# Designing a minibinder for a Moorena AAA-ATPase-like protein

The target is an AAA-ATPase-like domain-containing protein from an unclassified Moorena.

Target sequence: MELLTWPEIWRIHQTDPSQAVIVLLNCLSIHPFTGSGFWGKVLSLIKTKLDSNPGLQADIDGFLQDGKSTAEDFRKVLGKLGAHNKFLVLLADDYDAVFRTHETYTEADMEAFLSECRSVAYFAEERQYLSMIVTSSRQSQSL

Starting binder: MSIKEQIAEALKEMLDRKKGKSPVLYYISLGNPIPKEILQALVDQYNEEHNEDFKLKDFDEFFEELLRQ

Modelled complex:
């Protein structure tokens, strides 16, 4: 069984506007920044877009219940979106917040979080239900 | 509103707050629903309409450079 390619997925989604779940997250709203805070906020925002699907909202509430949302919880939600013929467009604004380490978000925590984002977006099977765009003022030439 | 128009509206909301600041957009897009060419066209349209020069780059290159520091 092959996964749908991006041209086929795009053609399928172009005619039904309800298939796109579009979320704009301001990363500065996660204060202080933590990985679990990011995933919890993303799940909360996805939930707000799903008033037409209370069963899926309840599933998301389950992942939010302990306040320790994870990248795995996010992947499970992506899979559930796919099962309902939906996909997520995530716009993560002010992604620079991710790089601001502090007492409970160390450099190791930051590196783990960035690796989780990369893994979900590039390697997870659920990536077929995700398009992610971030903004940053950082340049690749920061010397 | 079409999917393309919904994405364009969200992108406009985000970029309006960044006018004159020259942020770089990074697409993390081996996730498949929205082709890179569509995202690039939407950024180009915004730039033309608002006289801006926002750049859309591959996040993987930037991400790996940041982790090396």
């Amino acid at each position: 069984m092959e996964l749908l390619t991006w041209p086929e997925i795009w053609r399928i989604h172009q005619t039904d506007p309800s298939q796109a779940v579009i979320v704009l997250l301001n990363c500065l709203s996660i204060h202080p920044f933590t990985g679990s805070g990011f995933w919890g906020k993303v799940l909360s925002l996805i939930k707000t877009k799903l008033d037409s699907n209370p069963g899926l909202q309840a599933d998301i509430d389950g992942f939010l219940q302990d306040g320790k949302s994870t990248a795995e919880d996010f992947r499970k939600v992506l899979g559930k979106l796919g099962a309902h013929n939906k996909f997520l467009v995530l716009l993560a604004d002010d992604y620079d917040a991710v790089f601001r380490t502090h007492e409970t978000y160390t450099e190791a925590d930051m590196e783990a979080f960035l690796s989780e984002c990369r893994s979900v977006a590039y390697f997870a099977e659920e990536r077929q239900y995700l398009s992610m765009i971030v903004t940053s003022s950082r340049q690749s030439q920061s010397l | 509103m079409s999917i393309k128009e919904q994405i364009a509206e969200a992108l406009k909301e985000m970029l309006d707050r960044k006018k004159g600041k020259s942020p770089v957009l990074y697409y993390i897009s081996l996730g498949n629903p929205i082709p890179k060419e569509i995202l690039q066209a939407l950024v180009d349209q915004y730039n033309e309409e608002h006289n801006e020069d926002f750049k859309l780059k591959d996040f993987d290159e930037f991400f790996e450079e940041l982790l090396r520091q």

All structures and binding effects here are computed, not measured.

## The loops and the acidic patch

Step 1. What is the verdict on P23T+I34V?

Prediction: Beneficial, so this variant becomes the template, the design that later mutations build on. Binder Thr23 rests against target Thr135, whereas proline only grazed Ser136. The shorter Val34 loses target Phe87 and Val89 in this model but keeps Trp10 and a backbone hydrogen bond to Ser131. Neither mutation can be credited alone.

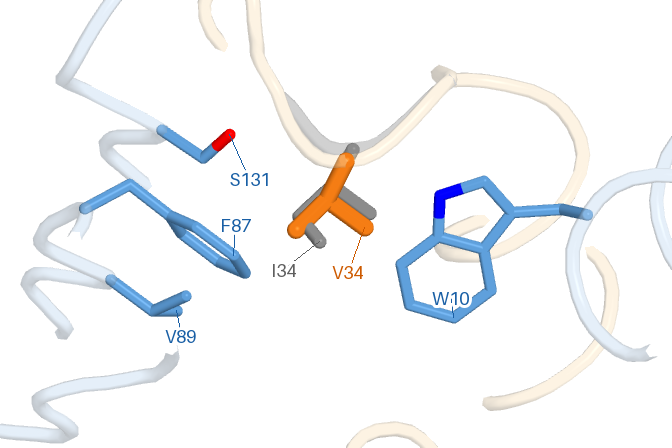
I34V beside target Trp10, Phe87, Val89 and Ser131, with the old side chain gray, the new one orange and target residues blue. The close-ups each come from a single predicted structure, whose polar contacts are dashed; the discussion ignores those that don't recur across predictions.

Step 2. Does I7R+K18E+L66V favour or disfavour binding?

Prediction: It strongly disfavours binding. In the binder's first helix, Lys18 formed salt bridges with target Asp93 and Asp94; glutamate probably repels both. Arg7 gives up isoleucine's hydrophobic contact with target Val89, lying against Trp10, Pro17 and Ile22 instead, while Val66 no longer reaches target Leu114.

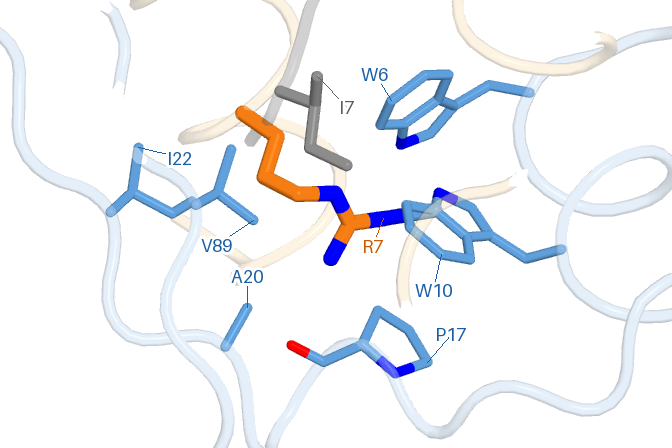
I7R with target Trp10, Pro17, Ile22 and Val89.

Step 3. If we introduced K18E+E37Y, should we expect improvement?

Prediction: No, expect a steep decline. The binder shifts, leaving its Glu18 without a stable partner, and its Tyr37 loses glutamate's contact with target Trp6. K18E is common to both large losses, which suggests that the target's aspartate pair rejects negative charge.

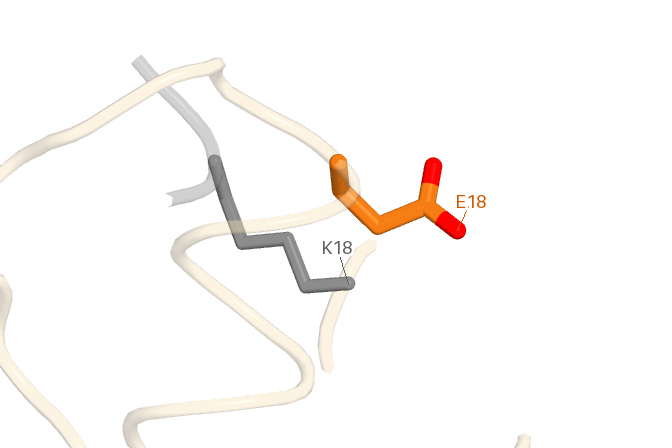
K18E, with the old binder laid onto the new pose and no target residue near enough to draw.

Step 4. Should K18Q+V24T+Y27A+L39F keep, gain or lose binding?

Prediction: It is likely to gain binding, and becomes the template. Binder Gln18 replaces the salt bridges with hydrogen bonds to the same aspartates, so positive charge seems optional there. On the binder's first strand, Thr24 keeps the backbone bond to target Ser136, and Ala27 fits against Ile133, which tyrosine only brushed. In the second helix, the larger Phe39 covers target Val89 and Ser131 as well as Ile133. Any of these could contribute.

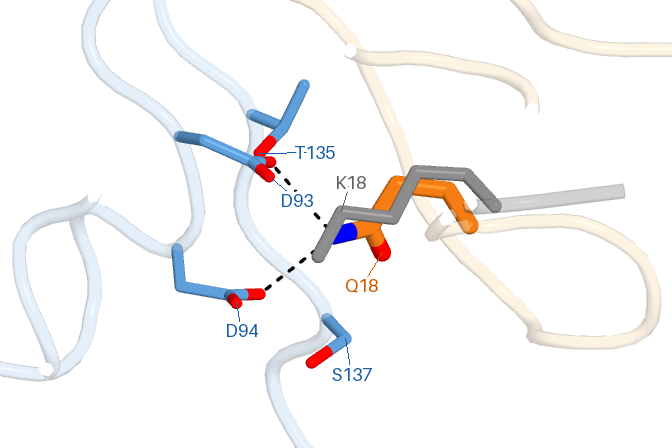
K18Q with target Asp93, Asp94, Thr135 and Ser137.

## The third helix and its surroundings

Step 5. If the binder carried L56I+D60E+Q69T, would binding get stronger?

Prediction: No, it would stay about the same, and the template is unchanged. Binder Glu60 reproduces aspartate's salt bridge to target Arg118 and backbone bond to Tyr122. Ile56 only skims target Ile133, and the terminal Thr69 picks up target Leu143.

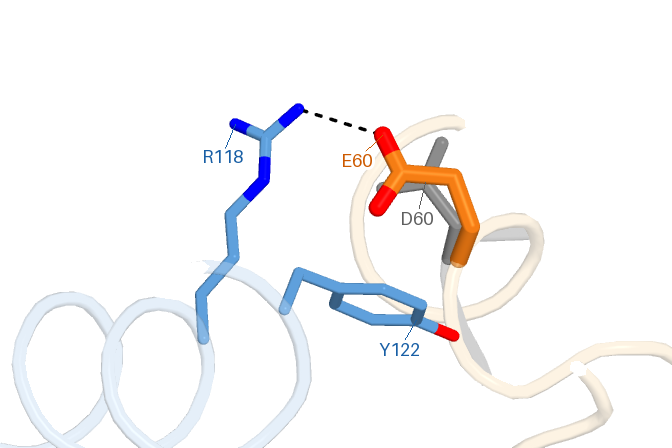
D60E with target Arg118 and Tyr122.

Step 6. Should R17Y+S22M+F63E bind worse than the template?

Prediction: No, about the same, so the template stays. Binder Tyr17 trades arginine's salt bridges for packing against target Asp93 and a hydrogen bond to Asp94. Glu63 makes the opposite trade, replacing phenylalanine's packing against target Leu114 and Arg118 with a salt bridge to Arg118. Met22 remains peripheral. The exchanges may be individually harmless or may cancel.

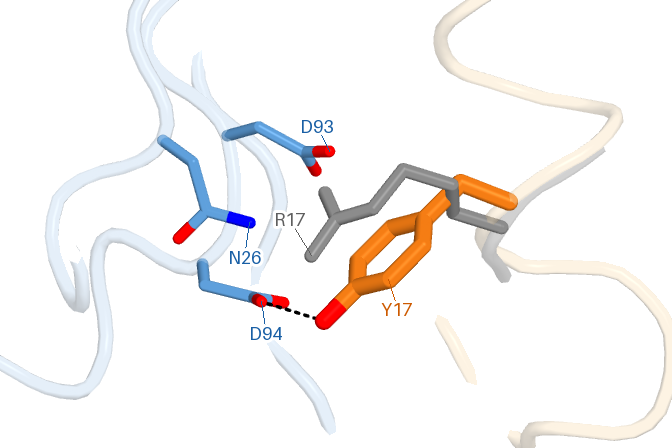
R17Y with target Asn26, Asp93 and Asp94.

Step 7. What is the verdict on N32S+F59Y+D60E?

Prediction: Beneficial, and all three mutations enter the template. Binder Tyr59 retains phenylalanine's contacts with target Tyr95, Ala121, Tyr122, Met132 and Val134, and adds a hydrogen bond to Tyr95. In the loop, Ser32 bonds to the backbone of target Leu130, which asparagine hardly touched. Since Glu60 keeps the old contacts and was part of a neutral variant, the new hydrogen bonds are the likelier explanation.

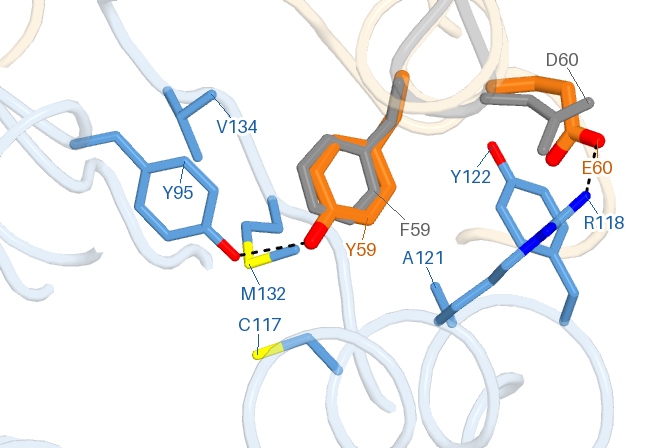
F59Y and D60E with target Tyr95, Arg118, Ala121, Tyr122, Met132 and Val134.

Step 8. How does Q6G+Y59V+E60K+F62Y affect binding?

Prediction: It strongly disfavours binding, and the pose moves. Binder Val59 seems too small to fill tyrosine's pocket, and Lys60 cannot pair with target Arg118. Tyr62 loses phenylalanine's packing against target Tyr95, Phe99 and Ser136. Gly6 removes a hydrogen bond to the backbone of target Pro17 and may loosen the first helix.

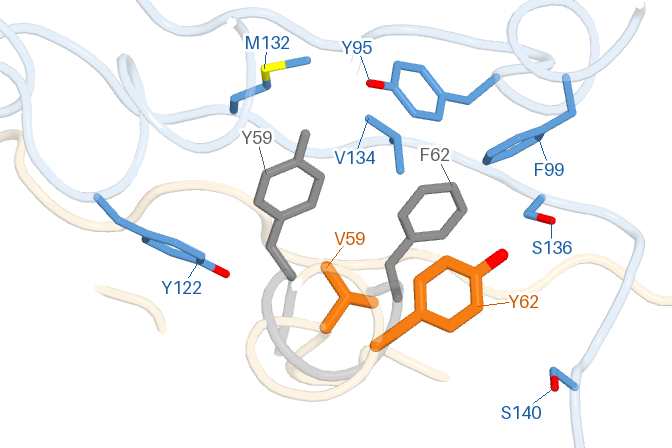
Y59V and F62Y with target Tyr95, Phe99, Tyr122, Met132, Val134 and Ser136.

## The target's sheet and flanking helices

Step 9. Should we expect S32L+F39K+E65H to improve the binder?

Prediction: No, expect a large decline. The complex cannot be modelled reliably, so the new contacts are unknown. Plausibly, binder Lys39 puts a charge against target Val89 and Ile133, where phenylalanine sat, and Leu32 cannot supply serine's hydrogen bond. His65 replaces a glutamate that touched target Gln139.

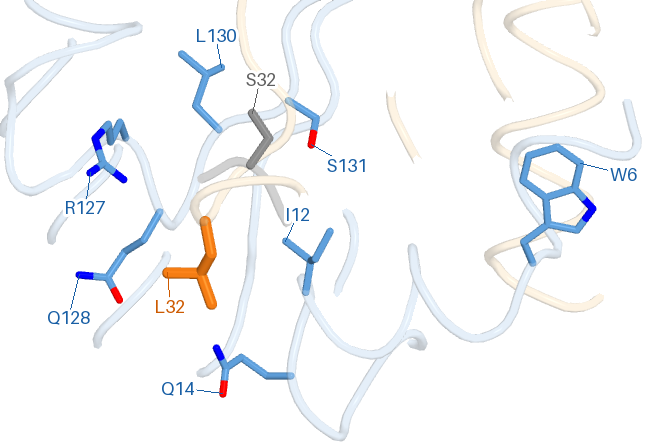
S32L with target Arg127, Gln128, Leu130 and Ser131.

Step 10. Is L11E+M14Q+G31E expected to keep, gain or lose binding?

Prediction: It is likely to lose binding. Binder Glu11 largely lets go of target Leu91, and Gln14 gains a hydrogen bond to target Asp93 but loses methionine's contact with Leu24. Glu31 adds contacts with target Arg127 and Gln128. These gains apparently cannot offset polar groups facing the target's leucines.

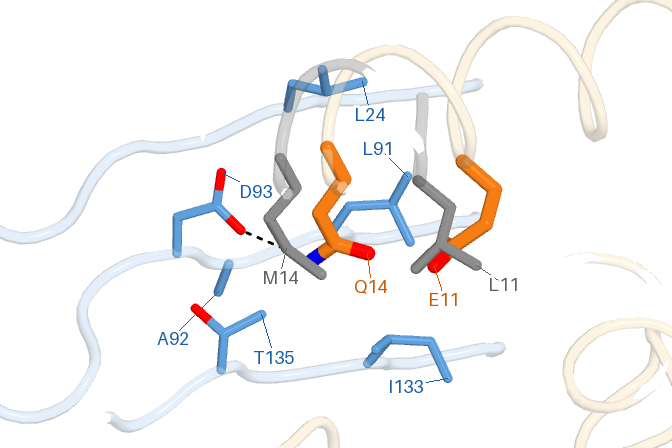
M14Q and L11E with target Leu24, Leu91, Asp93 and Thr135.

Step 11. Would I3F+E60Y+F62L strengthen binding?

Prediction: No, it would weaken instead. Binder Ile3 nestled among target Trp10, His13, Gln14, Pro17, Ala20 and Phe87; phenylalanine keeps only Trp10, Pro17 and Ala20, suggesting a poorer fit. Tyr60 gives up the salt bridge to target Arg118, and Leu62 loses target Ser136 while holding Tyr95 and Phe99.

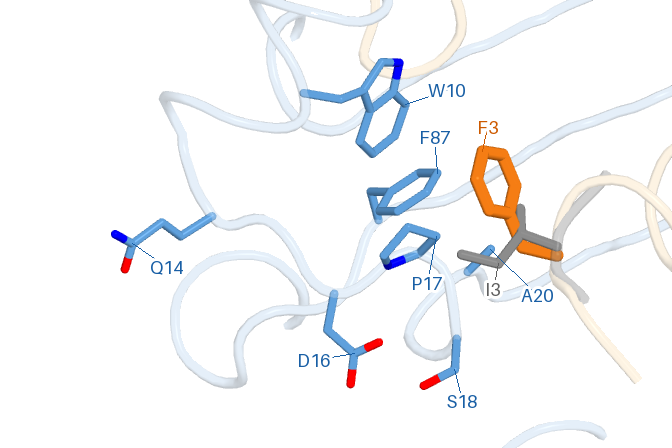
I3F with target Trp10, Gln14, Pro17, Ala20 and Phe87.

Step 12. Should M14I+A27D+Y59F+Q69E bind worse than the template?

Prediction: Yes, worse. Binder Ile14 falls short of target Thr135, Asp27 sets a charge against hydrophobic Ile133, and Glu69 loses a hydrogen bond to target Arg138. Phe59 loses the bond to target Tyr95 and nearly all its packing. Phenylalanine filled this pocket earlier, so the accompanying mutations may help dislodge it.

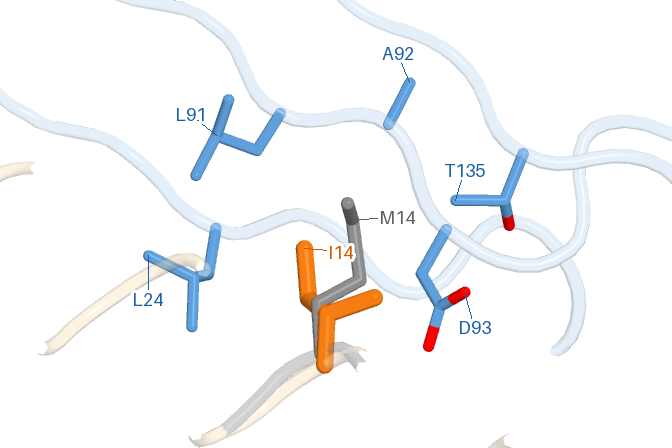
M14I with target Leu24, Leu91, Asp93 and Thr135.

## The strand pairing and nearby side chains

Step 13. What is the verdict on S22K+L66V?

Prediction: Neutral, leaving the template as it is. Binder Lys22, like serine, only grazes the target around Ser136. Val66 keeps target Phe99 and adds Arg138, while neighbouring binder Leu67 takes up Phe99 and Leu114. This suggests that L66V was not the main problem in step 2.

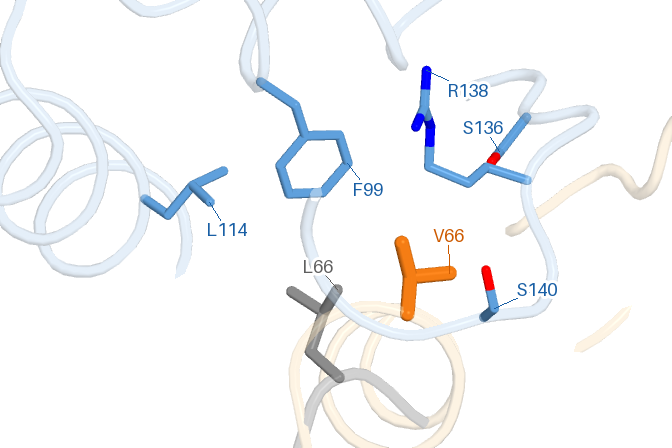
L66V with target Phe99, Leu114 and Arg138.

Step 14. Does Y26F+A27G+E65K favour or disfavour binding?

Prediction: It does neither, and is not carried forward. Binder Phe26 preserves the backbone pairing with target Val134 and the packing around it, so the hydroxyl looks dispensable. Gly27 loses most contact with target Ile133, and Lys65 touches target Gln139 despite the charge reversal.

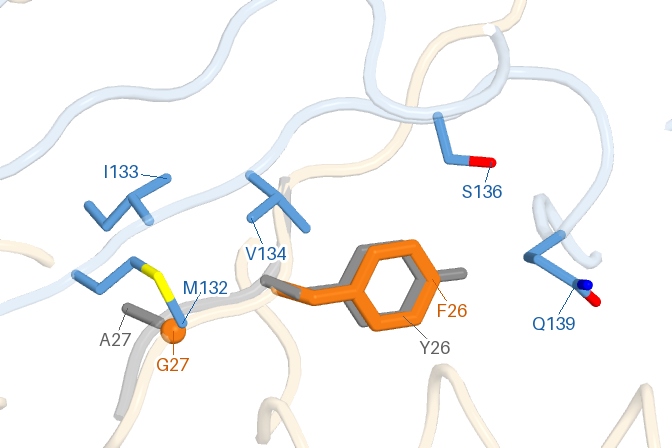
Y26F and A27G with target Ile133, Val134, Ser136 and Gln139.

Step 15. If we introduced S2M+T24V+I38F+Y59L, should the binder improve?

Prediction: No, expect a decline. Of the target residues around binder Tyr59, leucine retains only Tyr122. Phe38 loses isoleucine's hold on target Trp10, Met2 finds no lasting partner, and Val24 keeps the backbone bond to target Ser136. The lost packing at binder positions 38 and 59 is the likeliest cause.

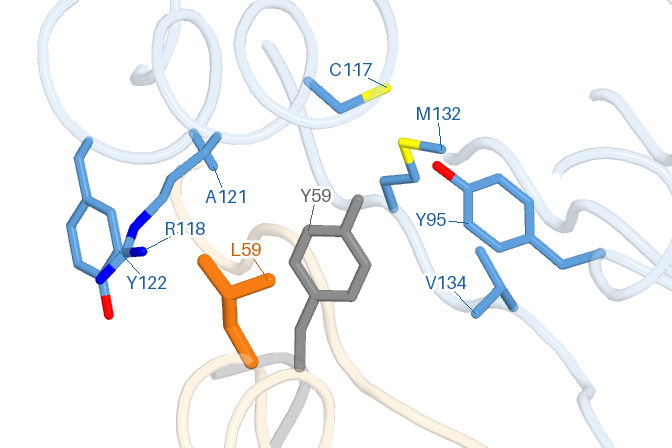
Y59L with target Tyr95, Ala121, Tyr122, Met132 and Val134.

Step 16. Should K4Y+T24Q+E60Y keep, gain or lose binding?

Prediction: It is likely to keep it, without replacing the template. Binder Tyr4 packs against target Trp10 and Arg11, and Gln24 adds target Gln139 while preserving the strand pairing. Tyr60 again drops the salt bridge to target Arg118 but holds Tyr122. That bridge may be dispensable, unless the new contacts compensate.

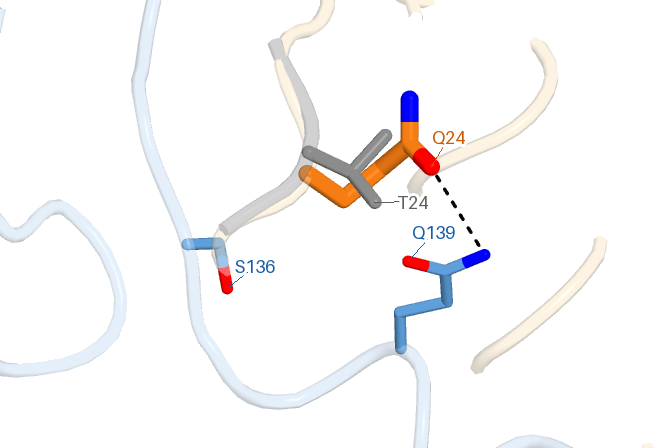
T24Q with target Ser136 and Gln139.

## What the target wants from a binder

The best design is the template from step 7, combining P23T+I34V, K18Q+V24T+Y27A+L39F and N32S+F59Y+D60E. It is predicted to bind far better than the starting design, with a confidently modelled interface.

Final binder: MSIKEQIAEALKEMLDRQKGKSTTLYAISLGSPVPKEIFQALVDQYNEEHNEDFKLKDYEEFFEELLRQ

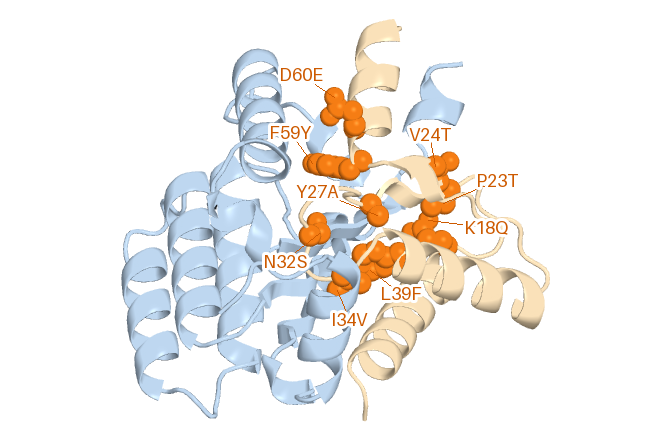
The final complex, with the target pale blue, the binder pale orange and side chains that differ from the start as orange spheres.

Every variant changed several residues, so single-position preferences are inferences. The predictions favour a binder strand whose backbone, at positions 24, 26 and 28, pairs with target Ser136, Val134 and Met132. Side chains at binder positions 24 and 26 have some freedom, while 27 suits a small, uncharged residue.

They also favour hydrophobic cover: binder Ile3 and Ile38 around target Trp10, and Ile7, Leu11, Met14 and Phe39 over target Leu24, Val89, Leu91 and Ile133. In the third helix, binder Tyr59 combines aromatic packing with a hydrogen bond to target Tyr95, and Phe62 covers target Phe99. The preferred polar contacts are binder Gln18 at the target's aspartate pair and Ser32 at the Leu130 backbone. An acid at binder position 60 suits target Arg118 but may be optional.

The modelled results argue against glutamate at binder position 18, charges facing the target's hydrophobic sheet, aliphatic residues at binder position 59, and phenylalanine at binder positions 3 and 38.